A nanobody against oligoribonuclease

The surface of oligoribonuclease that this nanobody covers is built from several helices, a short stretch of strand and the loops around them. It mixes acidic and basic side chains with polar ones and a few hydrophobic ones, including a tryptophan and a leucine.

Target sequence: MTQNANNLVWVDMEMTGLDPDTDKVLEIATIITDAQLNILAEGPVLAIHQPDDVLDNMNEWCVKVHGETGLTQRCRDSQISEQQAAQATLEFLKQWVPEGKAPLCGNSIGQDRRFMVGHMPELEAYFHYRNVDVSTVKELVKRWKPEVLDGFKKKGVHLALDDIRESIAEMAYYREHVFSI

Starting nanobody: QVQLVESGGGLVQPGGSLRLSCAASGFFGRPSIIYIVGWFRQAPGQGLEAVAAINTVKDYIYYADSVKGRFTISRDNSKNTLYLQMNSLRAEDTAVYYCAAYLKDYSSSGGSKQYWGQGTLVTVSS

Predicted starting complex, target first:
């Protein structure tokens, strides 16, 4: 496998909440695409160990959602720390993209980057500082061509790789229906 | 001051439909970061059950297994309103339904906070 600076790195992270200063990371998953959004590789899906008092004291929505998807139990059973998950992800990225060149891609990906800065700083530093944020495109579509939004429906599976595949598909949908290229 | 007001409850026959609405107010001008918004319910003699929610950061939707395929949660940002479309209603759907929002409260030093509506009764009965 050869690094390519034009490859895109797609990430999804799950957390105990939405405050990077007080909340913890629960899961990270990664997919590599080429510049045309073709999937080249699926990276490790890493549930991160957290103690029972952290997992039991999330807000009511996170307790329910992560319990029903099975993520809470995967975190209890995991032997992987946040740092170990970051390192495994970084080793995967090094096979596909050169240091400092690939943007961070996903939906609302700035929130994931905020968590990486505090919790996974070596992983965060491996990306270029720019984002490819599908939610940014979605905000423009809402304002400029709202009729397009009805043509893309998320399946709502709430599994890490499936959520990433939905982000990639959403960007491909906007490329087809919104961009003049 | 944050307020959530539900409407659309009532009496309906089994197999029927209702649409609940939740109007949010009191944080306009700066929509404090609304992380999760959705519906809980409580049947007589039962605990509180999460029914459906939207994670507004990641745009994903949760449904309880008991309502999947029958209920649809949605938002109308132009009206600042959350909806729950309830189809194929059953007797076990009888409950008080609560709108709830988990958001960052900028007027508080304590961070994120959950807000609740007063509830709307849904009765599914012949």
């Amino acid at each position: 496998m050869t690094q390519n600076a034009n490859n895109l790195v797609w990430v999804d992270m799950e957390m105990t909440g939405l405050d990077p200063d007080t909340d913890k990371v629960l899961e990270i998953a990664t997919i590599i695409t080429d510049a045309q959004l073709n999937i080249l590789a699926e990276g490790p899906v890493l549930a991160i160990h957290q103690p029972d008092d952290v997992l039991d004291n999330m807000n009511e929505w996170c307790v329910k959602v992560h319990g029903e998807t099975g993520l809470t139990q995967r975190c209890r059973d995991s032997q992987i720390s946040e740092q170990q998950a970051a390192q495994a992800t970084l080793e995967f990225l090094k096979q596909w993209v050169p240091e400092g060149k690939a943007p961070l891609c996903g939906n609302s990906i700035g929130q994931d980057r905020r968590f990486m800065v505090g919790h996974m700083p070596e992983l965060e530093a491996y990306f270029h500082y720019r984002n490819v944020d599908v939610s940014t495109v979605k905000e423009l579509v809402k304002r400029w061509k709202p009729e397009v939004l009805d043509g893309f429906k998320k399946k709502g599976v709430h599994l890490a790789l499936d959520d990433i595949r939905e982000s990639i598909a959403e960007m491909a949908y906007y490329r087809e229906h919104v961009f003049s290229i | 001051q944050v307020q959530l007001v539900e409407s659309g409850g009532g009496l309906v026959q089994p197999g029927g439909s209702l649409r609940l609405s939740c109007a949010a107010s009191g944080f306009f001008g700066r929509p404090s970061i609304i992380y999760i918004v959705g519906w809980f319910r409580q049947a007589p003699g039962q605990g509180l059950e999460a029914v459906a929610a939207i994670n507004t950061v990641k745009d994903y939707i949760y449904y309880a297994d008991s309502v999947k395929g029958r209920f649809t949660i949605s938002r109308d940002n132009s009206k600042n309103t959350l909806y729950l479309q309830m189809n194929s209603l059953r007797a076990e759907d009888t409950a008080v339904y609560y709108c709830a929002a988990y958001l960052k409260d900028y007027s508080s030093s304590g961070g994120s906070k959950q807000y609740w509506g007063q509830g709307t009764l849904v009765t599914v009965s012949s």

Every verdict on binding comes from assessing a predicted interface, so structures and outcomes alike are computed, not measured. Residues are numbered sequentially along each chain, without an antibody numbering scheme. The starting nanobody cannot be placed on the target with confidence, and each step mutates the best design so far.

Step 1. Y102T, in CDR3, leaves predicted binding about the same. The nanobody has no reliable placement with either tyrosine or threonine, so there are no contacts to compare. Y102 stays.

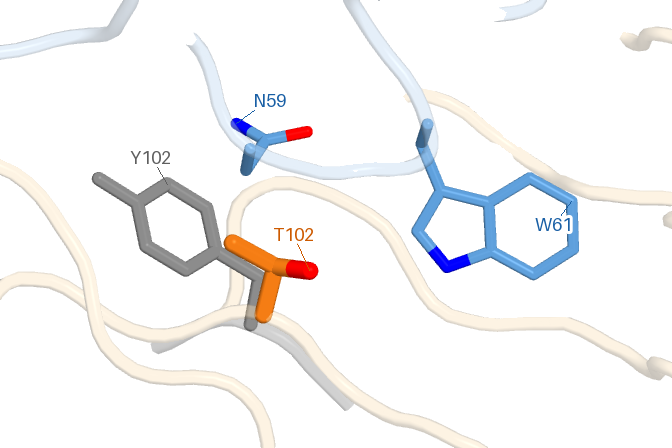
Y102T near target N59 and W61, with the old side chain in gray, the new one in orange and target residues in blue. Only one of the repeated predictions is pictured each time, with dashes for its possible hydrogen bonds; some don't hold up in repeat predictions, and the text doesn't count them.

Step 2. Q114E, also in CDR3, makes no appreciable difference to predicted binding. The added negative charge leaves the complex as uncertain as before, and the mutation is dropped.

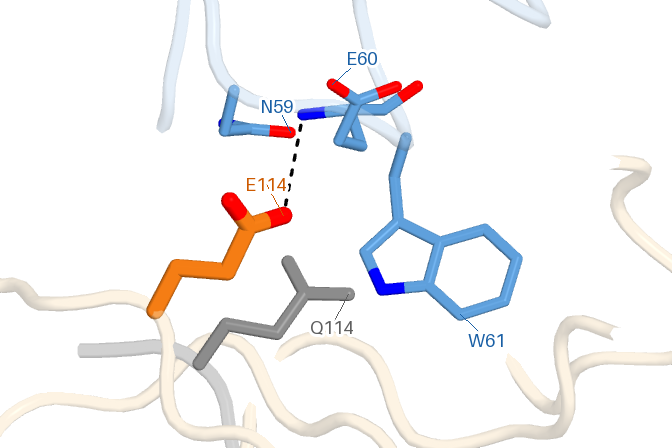
Q114E with target N59, E60 and W61.

Step 3. Y60R, in CDR2, is predicted to strengthen binding. The nanobody now takes a defined position, with the arginine forming salt bridges to target D12, E14 and D163 and lying against D163. A long, positive side chain suits this cluster of carboxylates and probably supplies an anchor that neutral tyrosine cannot. R60 is carried forward.

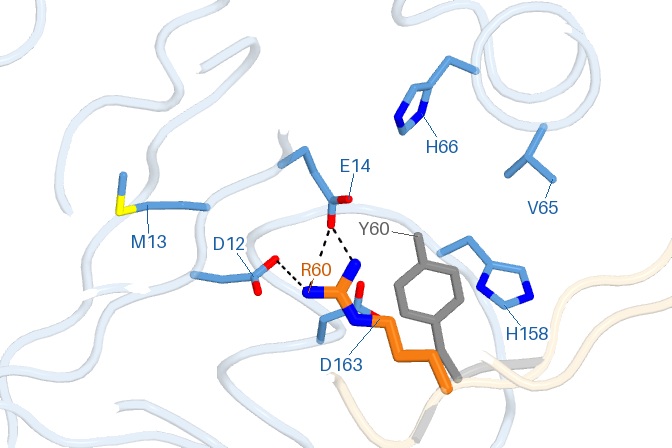
Y60R among target residues including D12, E14, H158 and D163.

Step 4. D59V, next door in CDR2, is predicted to weaken binding. The aspartate forms a salt bridge with target K138, although it also sits near the negative charge of target E170. With valine the placement becomes uncertain again, suggesting that the bridge is worth more than any relief from repulsion. D59 stays.

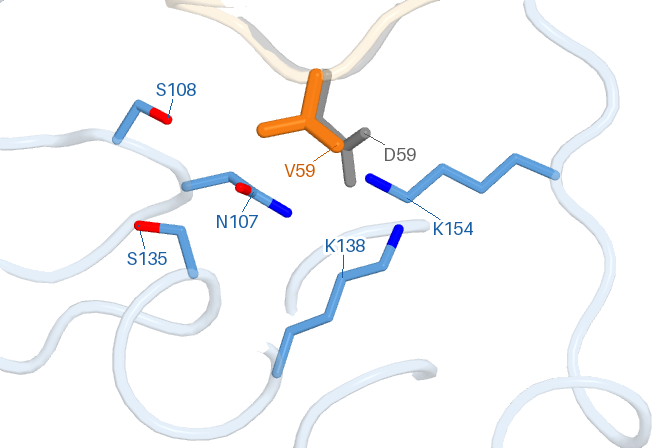
D59V with target N107, S108, K138 and K154.

Step 5. With S108D, in CDR3, predicted binding is essentially unchanged. Neither serine nor aspartate makes a lasting contact with the target, which may be why the charge matters so little. Binder Q114 comes to rest on target W61 without evident benefit, and the mutation is not kept.

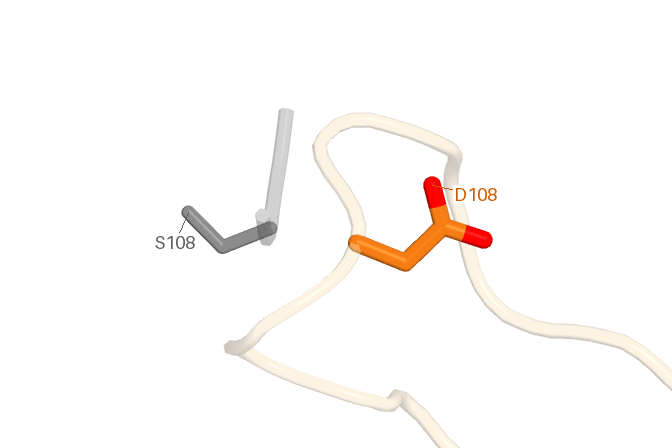
S108D, with the old binder laid onto the new pose and no target residue close enough to draw.

Step 6. D59Y is predicted to impair binding. The CDR2 salt bridge to target K138 is lost, and the nanobody no longer docks convincingly. A large aromatic ring, even with a hydroxyl, seems a poor substitute for the carboxylate, so D59 is retained.

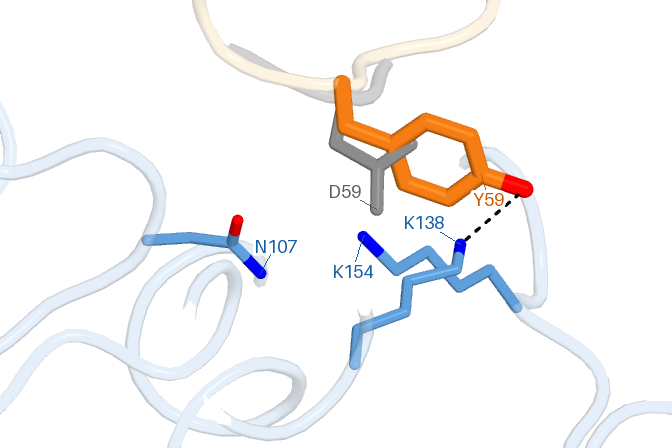
D59Y with target N107, K138 and K154.

Step 7. K58Y, in CDR2, is predicted to improve binding. The lysine's salt bridges to target D12 and D112 give way to a ring that packs against target L18, S108, Q111 and D112, with a hydrogen bond to D112. Broader packing that keeps a polar link apparently more than repays the lost charge. This becomes the best design so far.

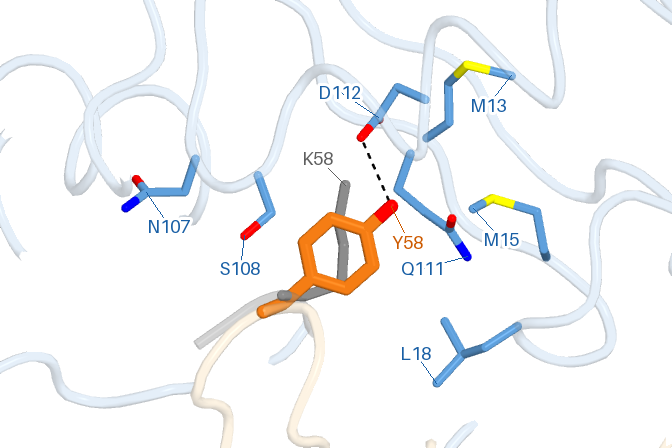
K58Y with target L18, S108, Q111, D112 and their neighbours.

Step 8. D59I is predicted to weaken binding. Isoleucine only grazes target S108, K138 and K154, whereas aspartate pairs with K138. Elsewhere, binder Y35 and Y58 leave target L18 as binder Y102 and Y106 reach it. The missing salt bridge is again the likeliest cause, and the mutation is discarded.

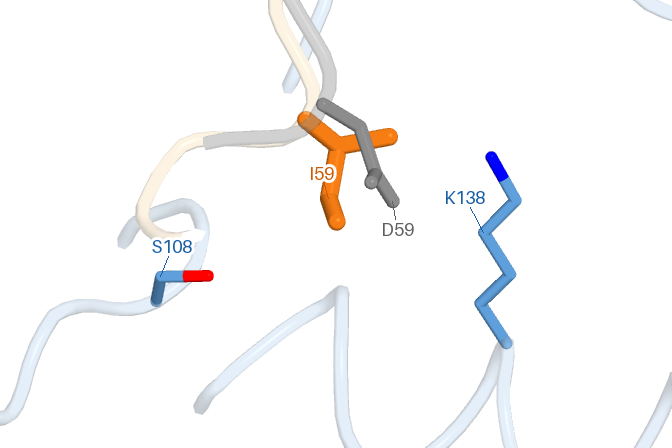
D59I beside target S108 and K138.

Step 9. Together, I36H and G38I in CDR1 are predicted to impair binding severely. Binder I36 lies against target L18 and W61, and G38 just brushes W61; the double mutant has no dependable placement. Histidine may be too polar for this patch, or isoleucine too bulky for the glycine's space, but the effects cannot be separated. Neither is kept.

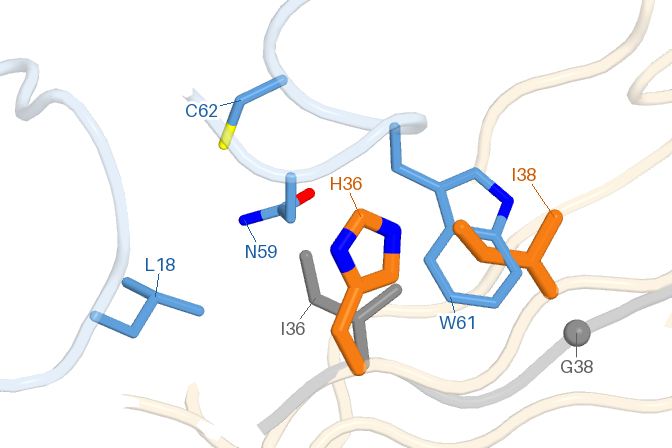
I36H and G38I, with the variant laid onto the earlier design's pose, near target L18, N59, W61 and C62.

Step 10. A100V, in CDR3, is predicted to weaken binding. Alanine sits against target W61, and with valine the complex becomes ill defined. There may be too little room for a side chain that branches so close to the backbone. A100 stays.

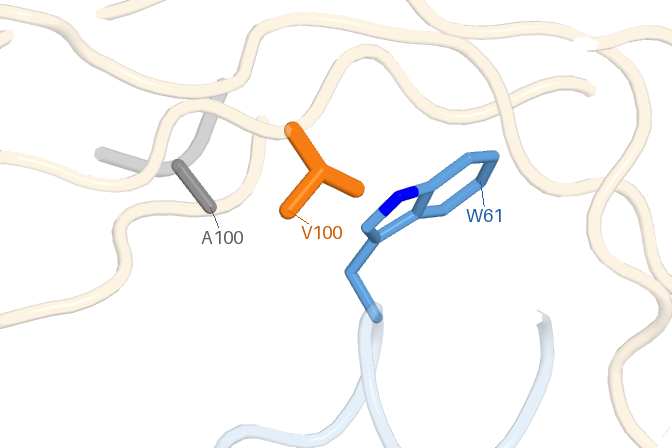
A100V beside target W61.

Step 11. D59L is predicted to weaken binding greatly. The link from CDR2 to target K138 disappears, along with any trustworthy placement. Valine, tyrosine, isoleucine and leucine all fare worse than aspartate here, which points to a need for its charge, although the contacts do not explain why leucine costs so much. D59 remains.

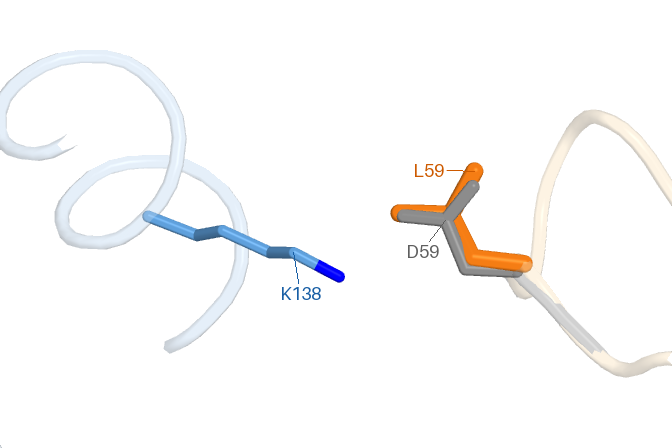
D59L, with the variant laid onto the earlier design's pose, beside target K138.

Step 12. The pair I34L, in CDR1, and Y58K, in CDR2, is predicted to strengthen binding. I34 has no lasting target contact, while leucine lightly touches target L18, Q111 and R114. The restored lysine trades the tyrosine's contacts for salt bridges to target D12 and D112 and packing on N107. Binder Y102 and Y106 engage target L18, and the backbone of binder I61 hydrogen bonds to target H158, while binder Y35 loses packing and K104 its bridge to target D21. Both mutations are carried forward. The result differs from the step 3 design only by I34L, so leucine appears to help when K58 is present; whether lysine beats tyrosine alongside L34 is untested.

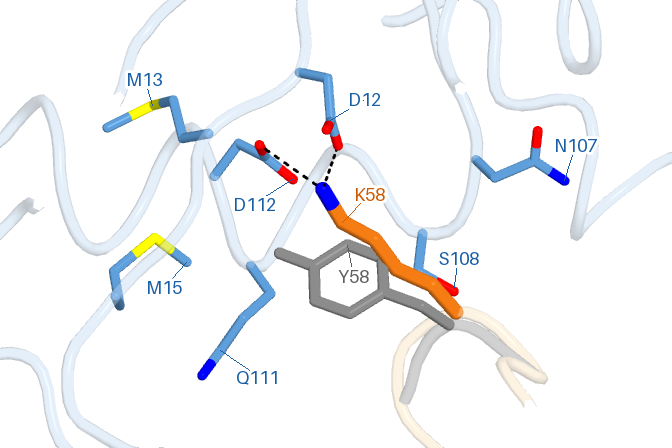
Y58K among target residues including D12, N107, Q111 and D112.

Step 13. Y102F with Y106P, both in CDR3, is predicted to impair binding. Y102 rests on target L18 and N59, whereas phenylalanine lies on N59, E60 and W61. Y106 hydrogen bonds to the backbone of target L18 and packs against P20 and R114, and proline keeps none of this. The nanobody shifts, with binder I36 leaving target L18 and binder A50 leaving target W61 and K64. Losing Y106 is a plausible cause, but neither mutation is tested alone, and both are dropped.

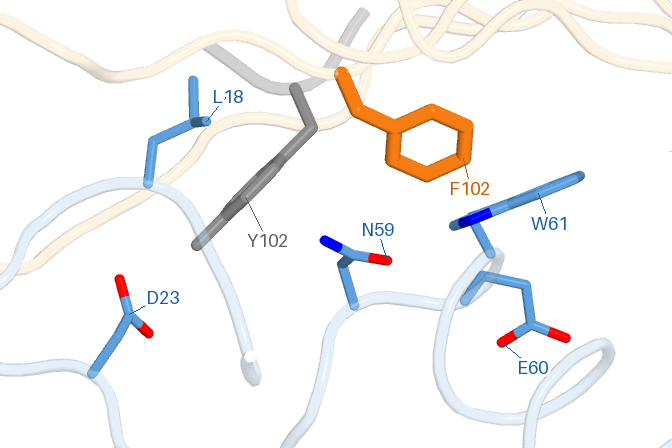
Y102F with target L18, D23, N59, E60 and W61.

Step 14. K58R is predicted to weaken binding sharply. Arginine keeps the CDR2 salt bridges to target D12 and D112 and adds a hydrogen bond to the backbone of target M13. Packing on target N107 is lost, as is the bond from binder I61 to target H158. The bulkier group may displace the loop, but these changes hardly explain so large a drop. K58 stays.

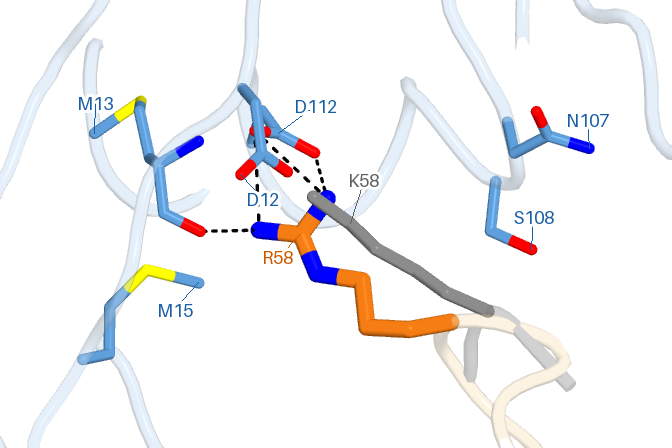
K58R with target D12, M13, N107, D112 and nearby residues.

Step 15. Combining Y35V in CDR1 with Y106K in CDR3 is predicted to impair binding heavily. Valine packs on target L18, which Y35 only skims, but lysine loses the hold that Y106 has on target L18, P20 and R114. The nanobody moves: binder D59 reaches target K154 and nears E170, while binder I36, I61 and Y62 lose contacts. As in step 13, removing Y106 accompanies a shift, though the other mutation may share the blame. Neither is retained.

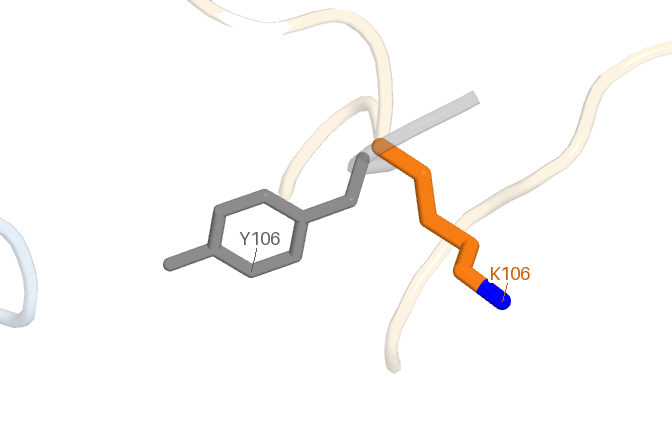
Y106K, with the old binder laid onto the new pose and no target residue near enough to draw.

Step 16. V57I in CDR2 and S112K in CDR3 are jointly predicted to weaken binding. Isoleucine keeps the valine's packing on target Q111 and reaches L18, but loses its backbone hydrogen bond to target S108. Lysine bridges to target D23, where serine only brushes L18 and D19. The bond from binder I61 to target H158 also goes, so lost backbone bonds may outweigh the side-chain gains. The pair is set aside.

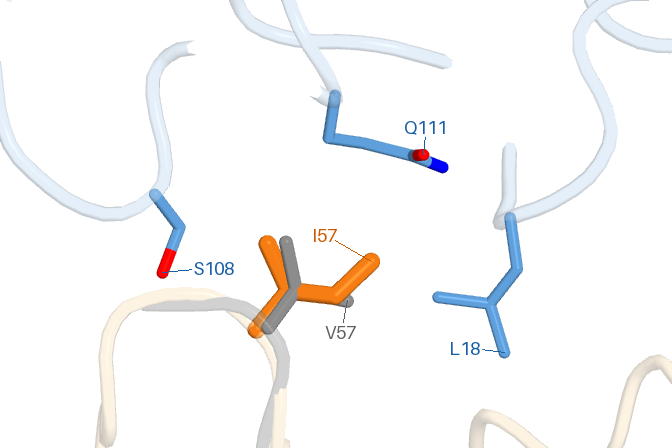
V57I with target L18, S108 and Q111.

Step 17. N55F, in CDR2, is predicted to improve binding. Asparagine scarcely reaches target L18, whereas phenylalanine packs against target W61, V65 and H158, probably filling a largely hydrophobic space that the small polar residue leaves open. Binder R60 also settles against target H158, although binder I61 loses its bond to that histidine. F55 is carried forward.

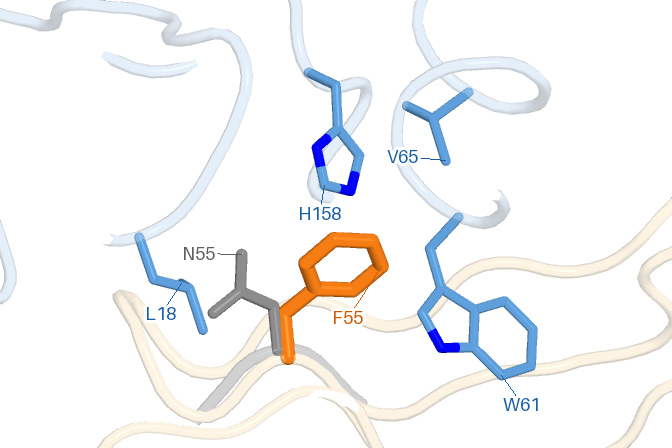
N55F with target L18, W61, V65 and H158.

Step 18. A100D, in CDR3, leaves predicted binding much as it is. Alanine now makes only glancing contact with target W61, while aspartate packs on it and forms a hydrogen bond. Binder D65 also moves clear of the like charge on target E68. The cost of partly burying a carboxylate may cancel these gains, and A100 is kept.

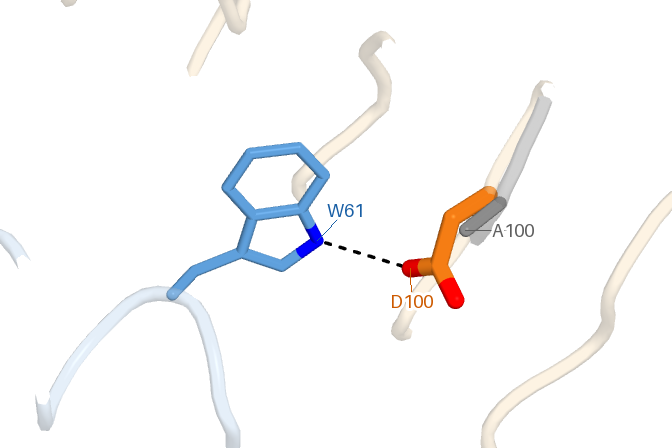
A100D beside target W61.

The best design overall comes from step 17 and differs from the start by I34L, N55F and Y60R. It is predicted to bind far better than the starting nanobody, with a confidently modelled interface.

Final sequence: QVQLVESGGGLVQPGGSLRLSCAASGFFGRPSILYIVGWFRQAPGQGLEAVAAIFTVKDRIYYADSVKGRFTISRDNSKNTLYLQMNSLRAEDTAVYYCAAYLKDYSSSGGSKQYWGQGTLVTVSS

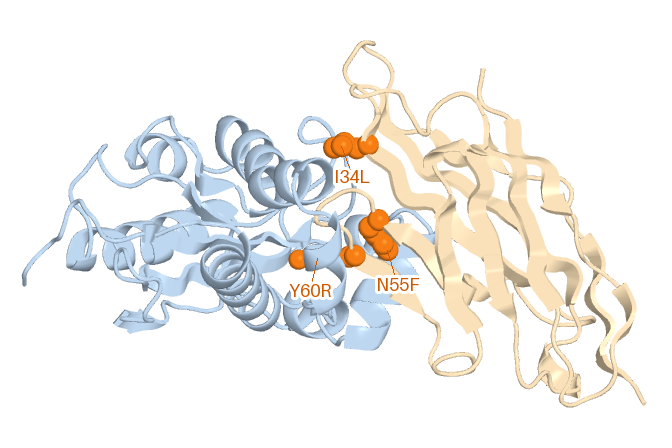
The whole final complex, with the target in pale blue, the binder in pale orange and the side chains that differ from the start as orange spheres.

The predictions favor a binder whose CDR2 matches the target's charges. Arginine at binder position 60 meets target D12, E14 and D163, aspartate at 59 pairs with target K138, and lysine at 58 reaches target D12 and D112. Tyrosine also serves at 58, through packing and a hydrogen bond.

Around these charges, the predictions favor close hydrophobic packing. An aromatic ring at binder position 55 joins binder I36 and framework residues F40 and A50 around target W61, while leucine at 34 lies against target Q111. In CDR3, Y102 and Y106 hold the target loop around L18, and K104 pairs with target D19.

The predictions argue against hydrophobic or aromatic residues at binder position 59, arginine at 58 and valine at 100, although aspartate is tolerated at 100. With less certainty, because the mutations come in pairs, they also favor leaving binder I36, G38, V57 and Y106 alone.